Scientist: The target is a PRD domain-containing protein from Enterococcus sp. 8G7_MSG3316.

Target sequence: MGIESVDKYLYLLSGFKLKESLKELINRLEQEFILVFENSTVLSILVHTAYLIERLLLNGNELVYPDKEKYAATKIISMKNALSEIENQFSIHISEDECRFMLDIIYQK

Starting minibinder sequence: DDEIERIVLIVKIIVDLFAELLGADIDDIVELFEELVVADNGDDDDVVDPPKKVYGDDDDDDSIDILVELYVELRKRFYRNQ

In silico complex, binder last:
């Protein structure tokens, strides 16, 4: 049985799972991109990733990034690697455009 | 309908994470959310009112309500693609 039967409340049982997944993501992003995030960047990552997971679990709407050339392919691959565990844990697919939005967050400035 | 319950759960998860990762308390987290909302806004001085913990004691529920509103605002701004 897949995640499609998960209602909007069922994060109660998976709340610890979401928390641990987000914690691991912050560490993985810092390692993969060789960055140290300020607290506000960490918060942005957490908010956007929680919302990304919610969107993909509930409706499947994916955002479309307007400037496909902004980031080199190596950065997109690194973001795919960093997000792959979330894909596995929640049985979702995170597109390259969603990776580009995440790159905007970690490289803001 | 039940979107608010999801948002409350997500906000509580984020608060727990900040407490674990950064040693931040809930007031710090509110400030970070406000910073994100304001940074995108420009000039709208919606600094409103001083805190109205009129009734609460030292009650985390009031701060969670504030965070829920800020989270909803951040989601709206993300969708506006600004």
């Amino acid at each position: 049985m897949g995640i499609e039967s998960v209602d909007k409340y069922l994060y109660l049982l998976s709340g610890f799972k979401l928390k641990e997944s987000l914690k691991e993501l912050i560490n993985r992003l810092e390692q993969e991109f060789i960055l140290v995030f300020e607290n506000s960047t960490v918060l942005s990552i957490l908010v956007h990733t929680a919302y990304l997971i919610e969107r993909l679990l509930l409706n499947g709407n994916e955002l479309v990034y307007p400037d496909k050339e902004k980031y080199a392919a190596t950065k997109i691959i690194s973001m795919k690697n960093a997000l792959s565990e979330i894909e596995n844990q929640f049985s979702i697919h995170i597109s390259e455009d969603e990776c580009r939005f995440m790159l905007d967050i970690i490289y803001q400035k | 309908d039940d979107e608010i319950e999801r948002i409350v759960l997500i906000v509580k998860i984020i608060v727990d994470l900040f407490a674990e990762l950064l040693g931040a308390d809930i007031d710090d987290i509110v400030e970070l959310f406000e910073e994100l909302v304001v940074a995108d806004n420009g000039d709208d001085d919606d600094v409103v009112d001083p805190p109205k913990k009129v009734y609460g004691d030292d009650d985390d529920d009031d701060s969670i309500d504030i965070l829920v509103e800020l989270y909803v605002e951040l989601r709206k701004r993300f969708y506006r693609n600004q």

Colleague: All the structures and effects on binding that follow come from computation rather than measurement.

Scientist: What does F18L do in the binder's first helix?

Colleague: Predicted affinity increases, and this variant becomes the incumbent. Phenylalanine lies against target V42, L43 and L46, whereas leucine reaches only L46, and binder D16 gains a salt bridge to target K19. A smaller, more flexible hydrophobe may let the helix settle better, despite touching less itself.

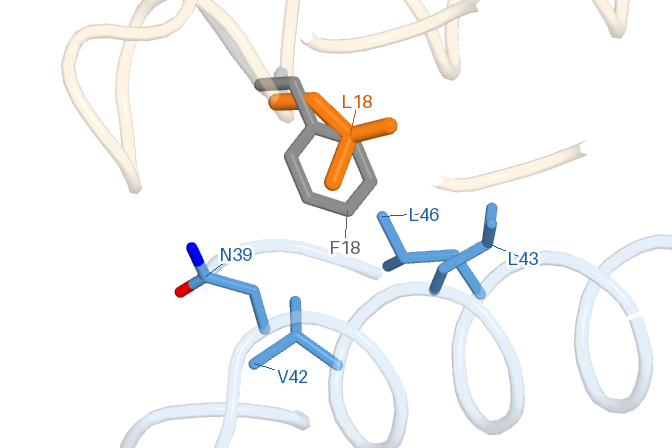
Binder edit F18L is shown with the old side chain gray, the new one orange, and target N39, V42, L43 and L46 blue. In every panel, a dashed line is a polar contact in that particular model; the text counts only contacts that most of the models share.

Scientist: How about adding L74P, in the third helix?

Colleague: That is predicted to impair binding, so leucine stays. Proline gives up the contact with target V47. It also lacks a backbone amide hydrogen, so it probably disturbs the helix.

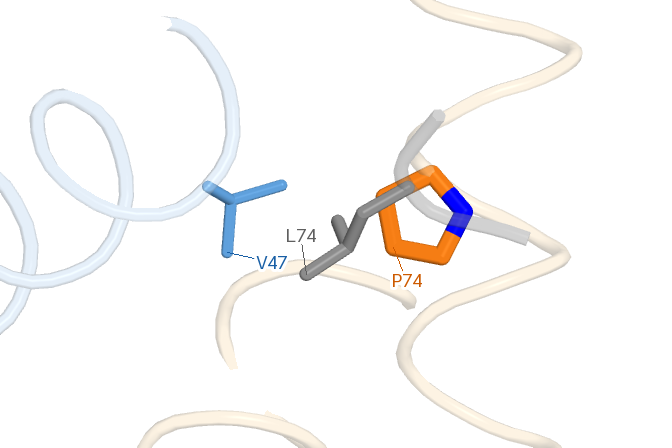
Binder edit L74P appears beside target V47.

Scientist: And L32V/Y79V, in the second and third helices?

Colleague: Predicted affinity falls, and neither edit is kept. Binder V32 still meets target N39 and L43 but loses S40, while binder V79 retains target Y51 but loses L63. Valine's shorter reach and weaker helix preference could matter at either position.

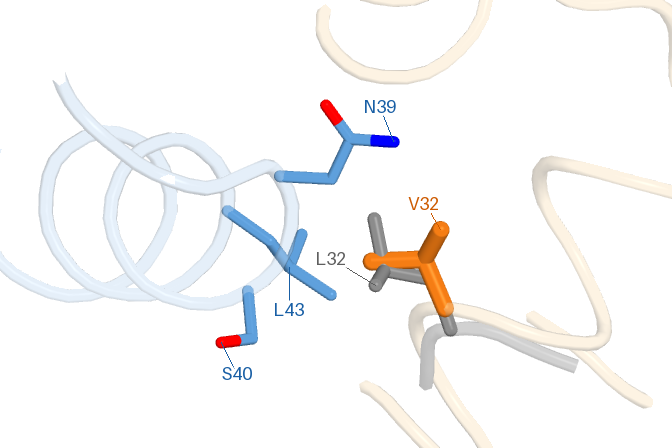
Binder edit L32V is drawn with target N39, S40 and L43.

Scientist: What happens with L17I/F78I, in the first and third helices?

Colleague: The pair is superior by the score and joins F18L in the incumbent. Binder I17 touches target K19, L22, K23 and L46, just as leucine does. Binder I78 keeps target H48 and adds L63, while binder L21 moves from target K23 to I26. The branched side chains may fit these surfaces better, but neither edit can take the credit alone.

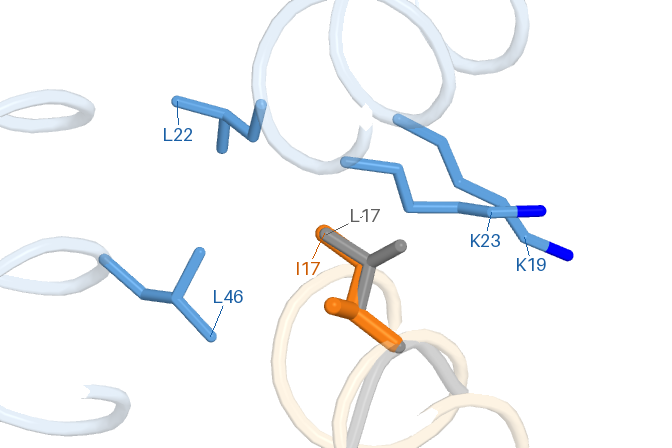
Binder edit L17I sits among target K19, L22, K23 and L46.

Scientist: How does L36F fare in the second helix?

Colleague: Predicted affinity decreases, so the incumbent stands. Leucine spans target L43 and S44, but phenylalanine meets only L43, and binder L32 loses target S40. The rigid ring may be too bulky for this helix to lie snugly against the target.

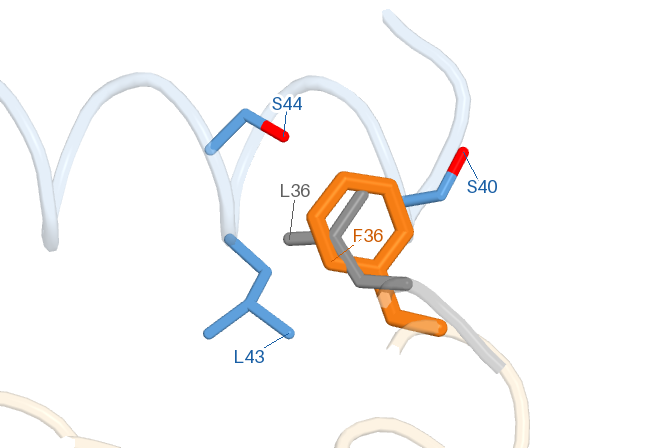
Binder edit L36F is shown near target S40, L43 and S44.

Scientist: What about D2E/V37A, in the first and second helices?

Colleague: Predicted affinity is essentially unchanged, and the pair is set aside. Neither original residue has a lasting contact with the target. Binder E2 only grazes target Y11, and binder A37 stays out of the interface.

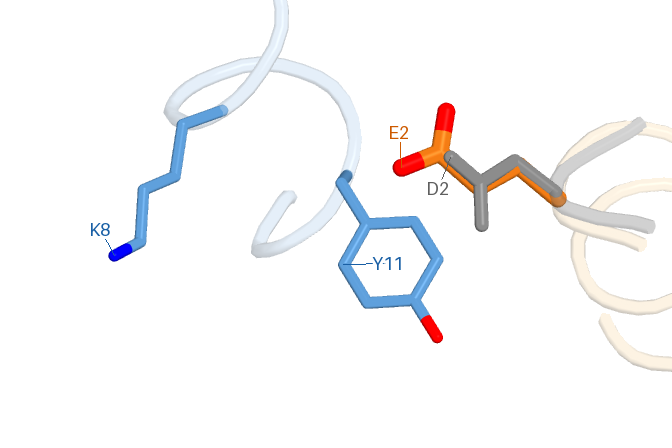
Binder edit D2E appears with target K8 and Y11.

Scientist: And D2E alone?

Colleague: It is level with the incumbent by the score and is not kept. The edit lengthens the side chain while preserving its charge, and neither form engages the target steadily.

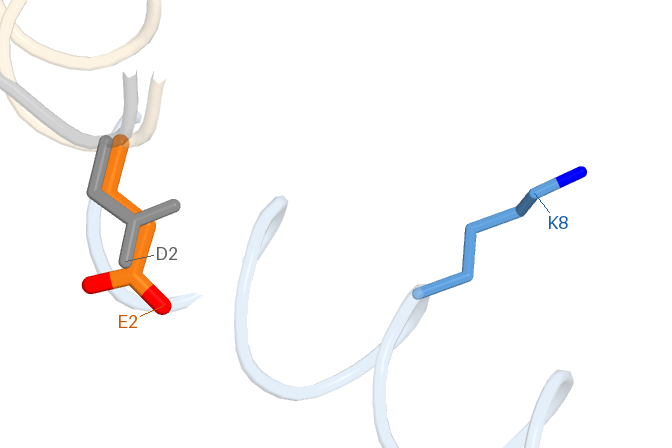
Binder edit D2E is drawn near target K8.

Scientist: What does D2E/D40V give, with the latter edit in the second helix?

Colleague: Predicted affinity holds steady, so the incumbent remains. Neither position has a stable target partner before or after. Elsewhere, binder I78 trades target H48 for V47, binder L74 reaches target L43, and binder Y79 hydrogen bonds to the backbone of target H48, all without evident net benefit.

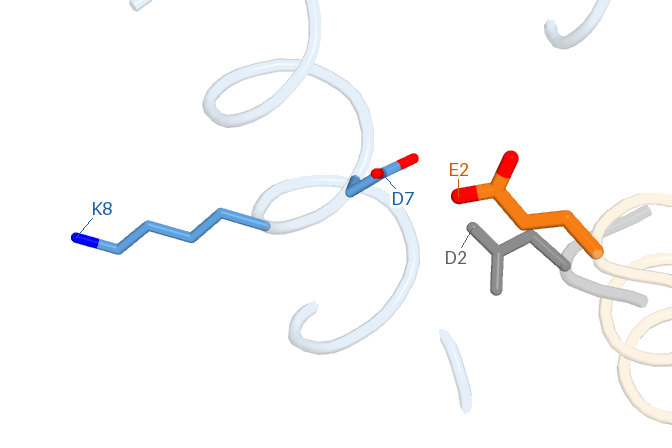
Binder edit D2E is shown with target D7 and K8.

Scientist: And D40V by itself?

Colleague: There is no appreciable change in predicted affinity, and the edit is dropped. Valine, like aspartate, makes no persistent contact, though binder L74 and I78 rearrange as before. The charge at this position seems dispensable.

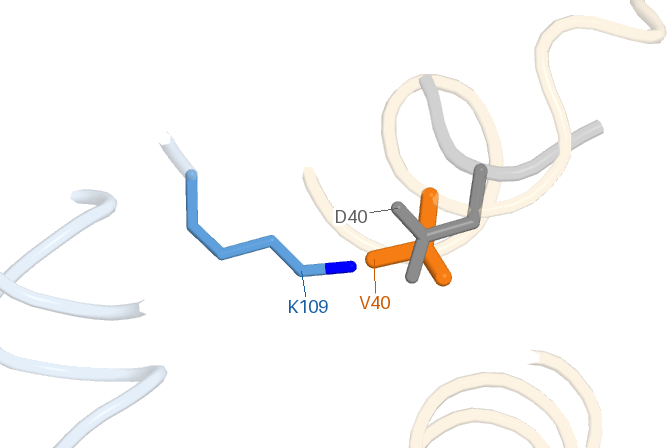
Binder edit D40V appears with target K109.

Scientist: How does I13Q/Y79E compare, in the first and third helices?

Colleague: It roughly ties by the score, leaving the incumbent in place. Binder I13 rests against target G15, L18 and K19, whereas glutamine meets target F16 and K19 and hydrogen bonds to the backbone of target L13 and K19. Binder E79 preserves the hydrogen bond to target Y51 but loses R55 and L63. New polar bonds may offset lost packing, though the pair hides each edit's own effect.

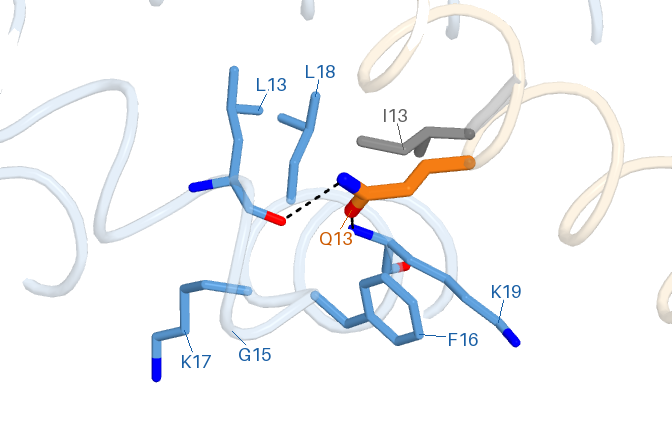
Binder edit I13Q is drawn with target L13, G15, F16, K17, L18 and K19.

Scientist: What does L32H do in the second helix?

Colleague: Predicted affinity falls sharply, so leucine is retained. Leucine covers target N39, S40 and L43, while histidine keeps only N39. A polar ring is probably a poor substitute beside the nonpolar side chain of target L43.

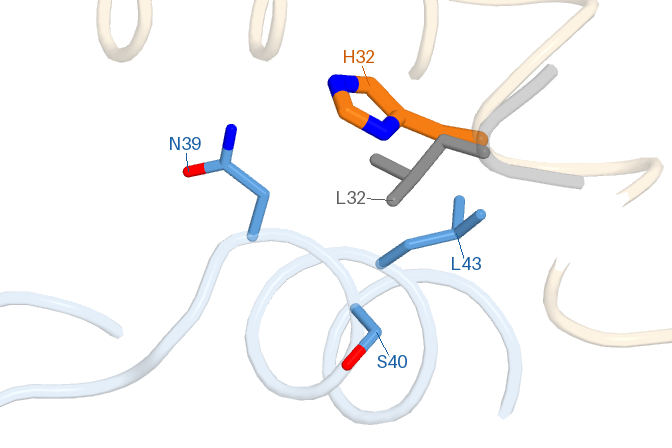
Binder edit L32H is shown beside target N39, S40 and L43.

Scientist: And D2Y/I13Y, both in the first helix?

Colleague: Predicted binding is about the same, and neither edit carries forward. Binder Y2 merely brushes target V6. Binder Y13 keeps target L18 and K19, exchanges G15 for F16, and hydrogen bonds to the backbone of target L13. There appears to be room for a ring here, with no clear reward.

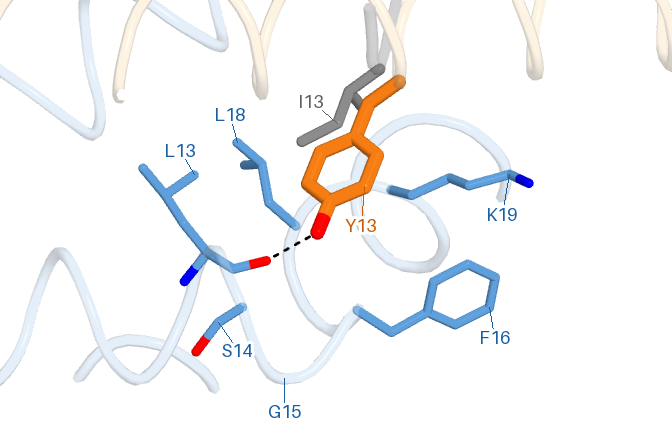
Binder edit I13Y appears among target L13, S14, G15, F16, L18 and K19.

Scientist: What about A19S, in the same helix?

Colleague: It is neutral by the score and is not adopted. Neither alanine nor serine has a steady hold on the target. The salt bridge from binder D16 to target K19, absent since L17I/F78I, returns, which suggests that it counts for little alone.

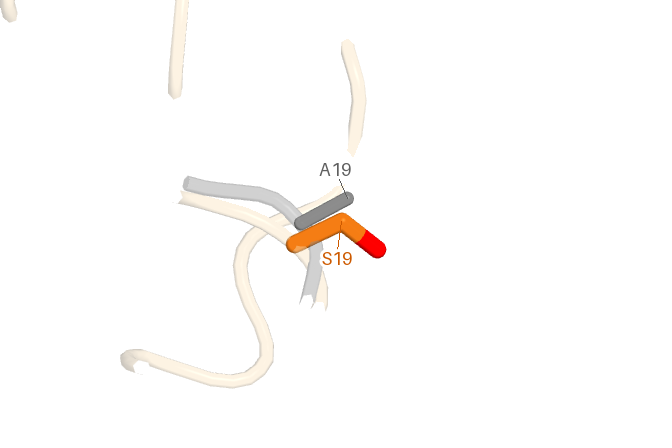
Binder edit A19S is shown with no target residue close enough to draw.

Scientist: How does I13V/D62E do, in the first and third helices?

Colleague: Predicted affinity hardly moves, so the incumbent stays. Valine reaches target G15, L18 and K19 as isoleucine does, despite being a carbon smaller. Binder position 62 lies outside the interface with either acid.

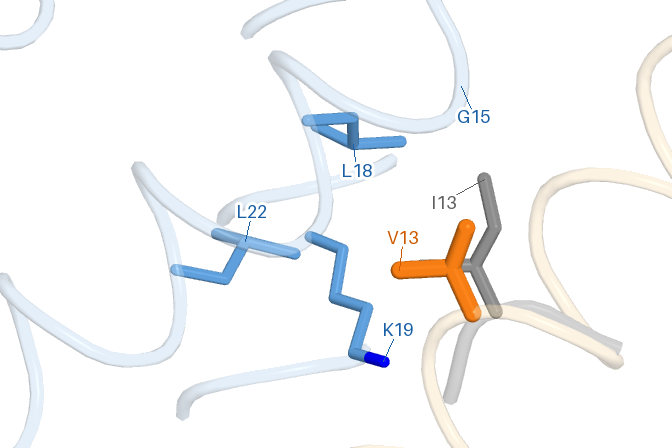
Binder edit I13V is drawn with target G15, L18, K19 and L22.

Scientist: What comes of I17L/L22G, in the first helix?

Colleague: This variant is inferior by the score and is discarded. The restored binder L17 has the same target neighbours as isoleucine. At binder position 22, side-chain packing against target N39 gives way to a backbone hydrogen bond. Binder L18 also slides from target L46 to V42 and L43, and binder I78 loses target H48. Glycine may loosen the helix, but the reversion could contribute too.

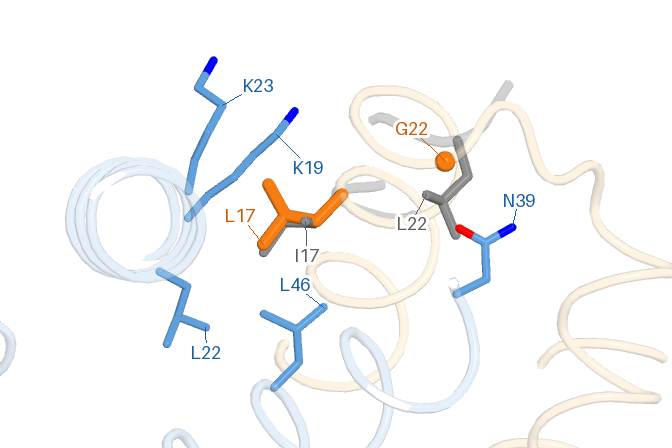
Binder edits I17L/L22G appear with target K19, L22, K23, N39 and L46.

Scientist: And I13V/Q82S, pairing the first helix with the binder's terminal loop?

Colleague: The score puts it on a par with the incumbent, which is retained. Binder V13 again preserves the contacts with target G15, L18 and K19. Binder S82 just skims target V64, where glutamine has no lasting contact.

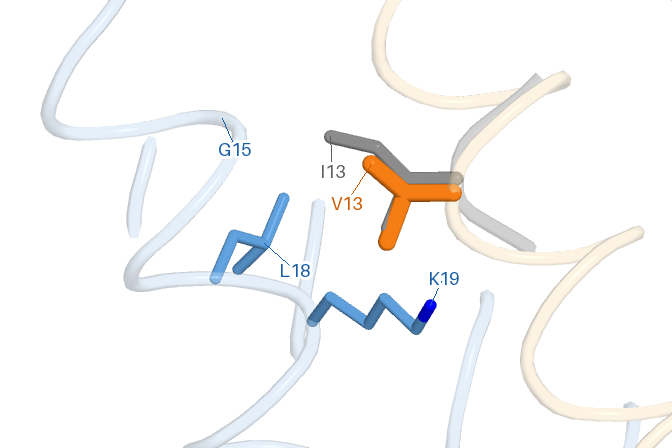
Binder edit I13V is shown against target G15, L18 and K19.

Scientist: What does I17E do in the first helix?

Colleague: It is predicted to impair binding severely and is rejected. Glutamate keeps target K23 and L46 but loses K19 and L22, and the binder shifts on the target. Although the nearby lysines might seem to invite an acid, it forms no salt bridge. This position probably needs to cover their hydrocarbon stems and the adjoining leucines, where burying a charge is costly.

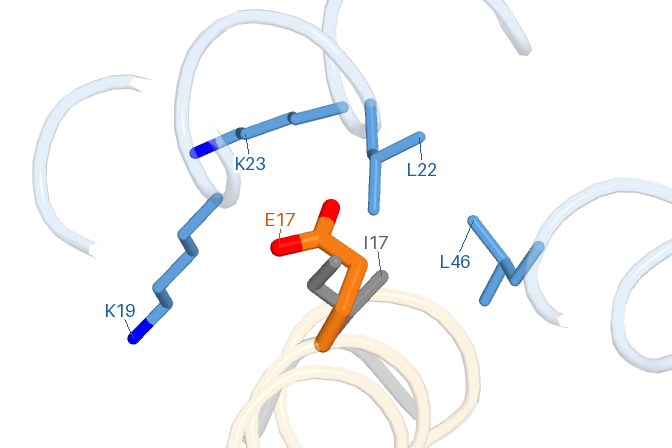
Binder edit I17E is drawn among target K19, L22, K23 and L46.

Scientist: Which design is best overall?

Colleague: The one carrying L17I/F18L/F78I. It is far superior to the starting design by the score, and its interface is predicted with confidence.

Final sequence: DDEIERIVLIVKIIVDILAELLGADIDDIVELFEELVVADNGDDDDVVDPPKKVYGDDDDDDSIDILVELYVELRKRIYRNQ

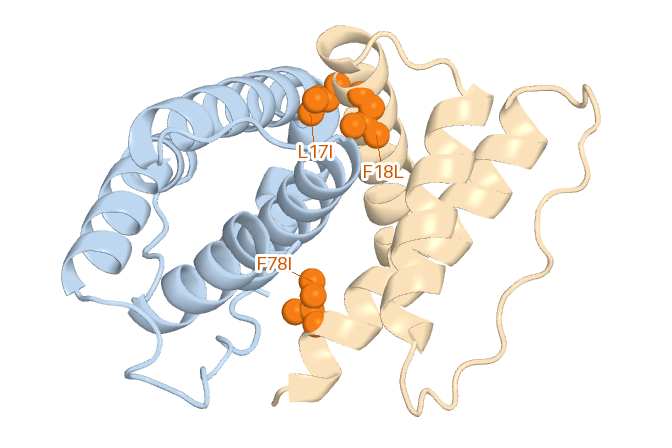
The whole final complex shows the target in pale blue and the binder in pale orange, with the L17I/F18L/F78I side chains as orange spheres.

Scientist: What does this target want from a binder?

Colleague: The predictions favor medium-sized aliphatic side chains against the target's helices. Binder I14, I17 and L18 gather around target L46, while binder L32, F33 and L36 cover target L43. In the third helix, binder Y71 and L74 meet target V47, and binder I78 spans target H48 and L63.

Polar contacts accompany this packing. Binder E20 pairs with target K19 and K23, and binder R6 and R75 with target E54, although no variant tests those charges. Binder Y79 hydrogen bonds to target Y51. Binder position 13 appears to accept varied side chains, judging from paired edits, and the changes at binder positions 2, 19, 37, 40, 62 and 82 show no evident benefit.

On the binder, the predictions argue most strongly against an acid at 17 or histidine at 32, and also against phenylalanine at 36 or proline at 74. Valines at 32 and 79 and glycine at 22 are suspect, though that evidence comes only from combined edits.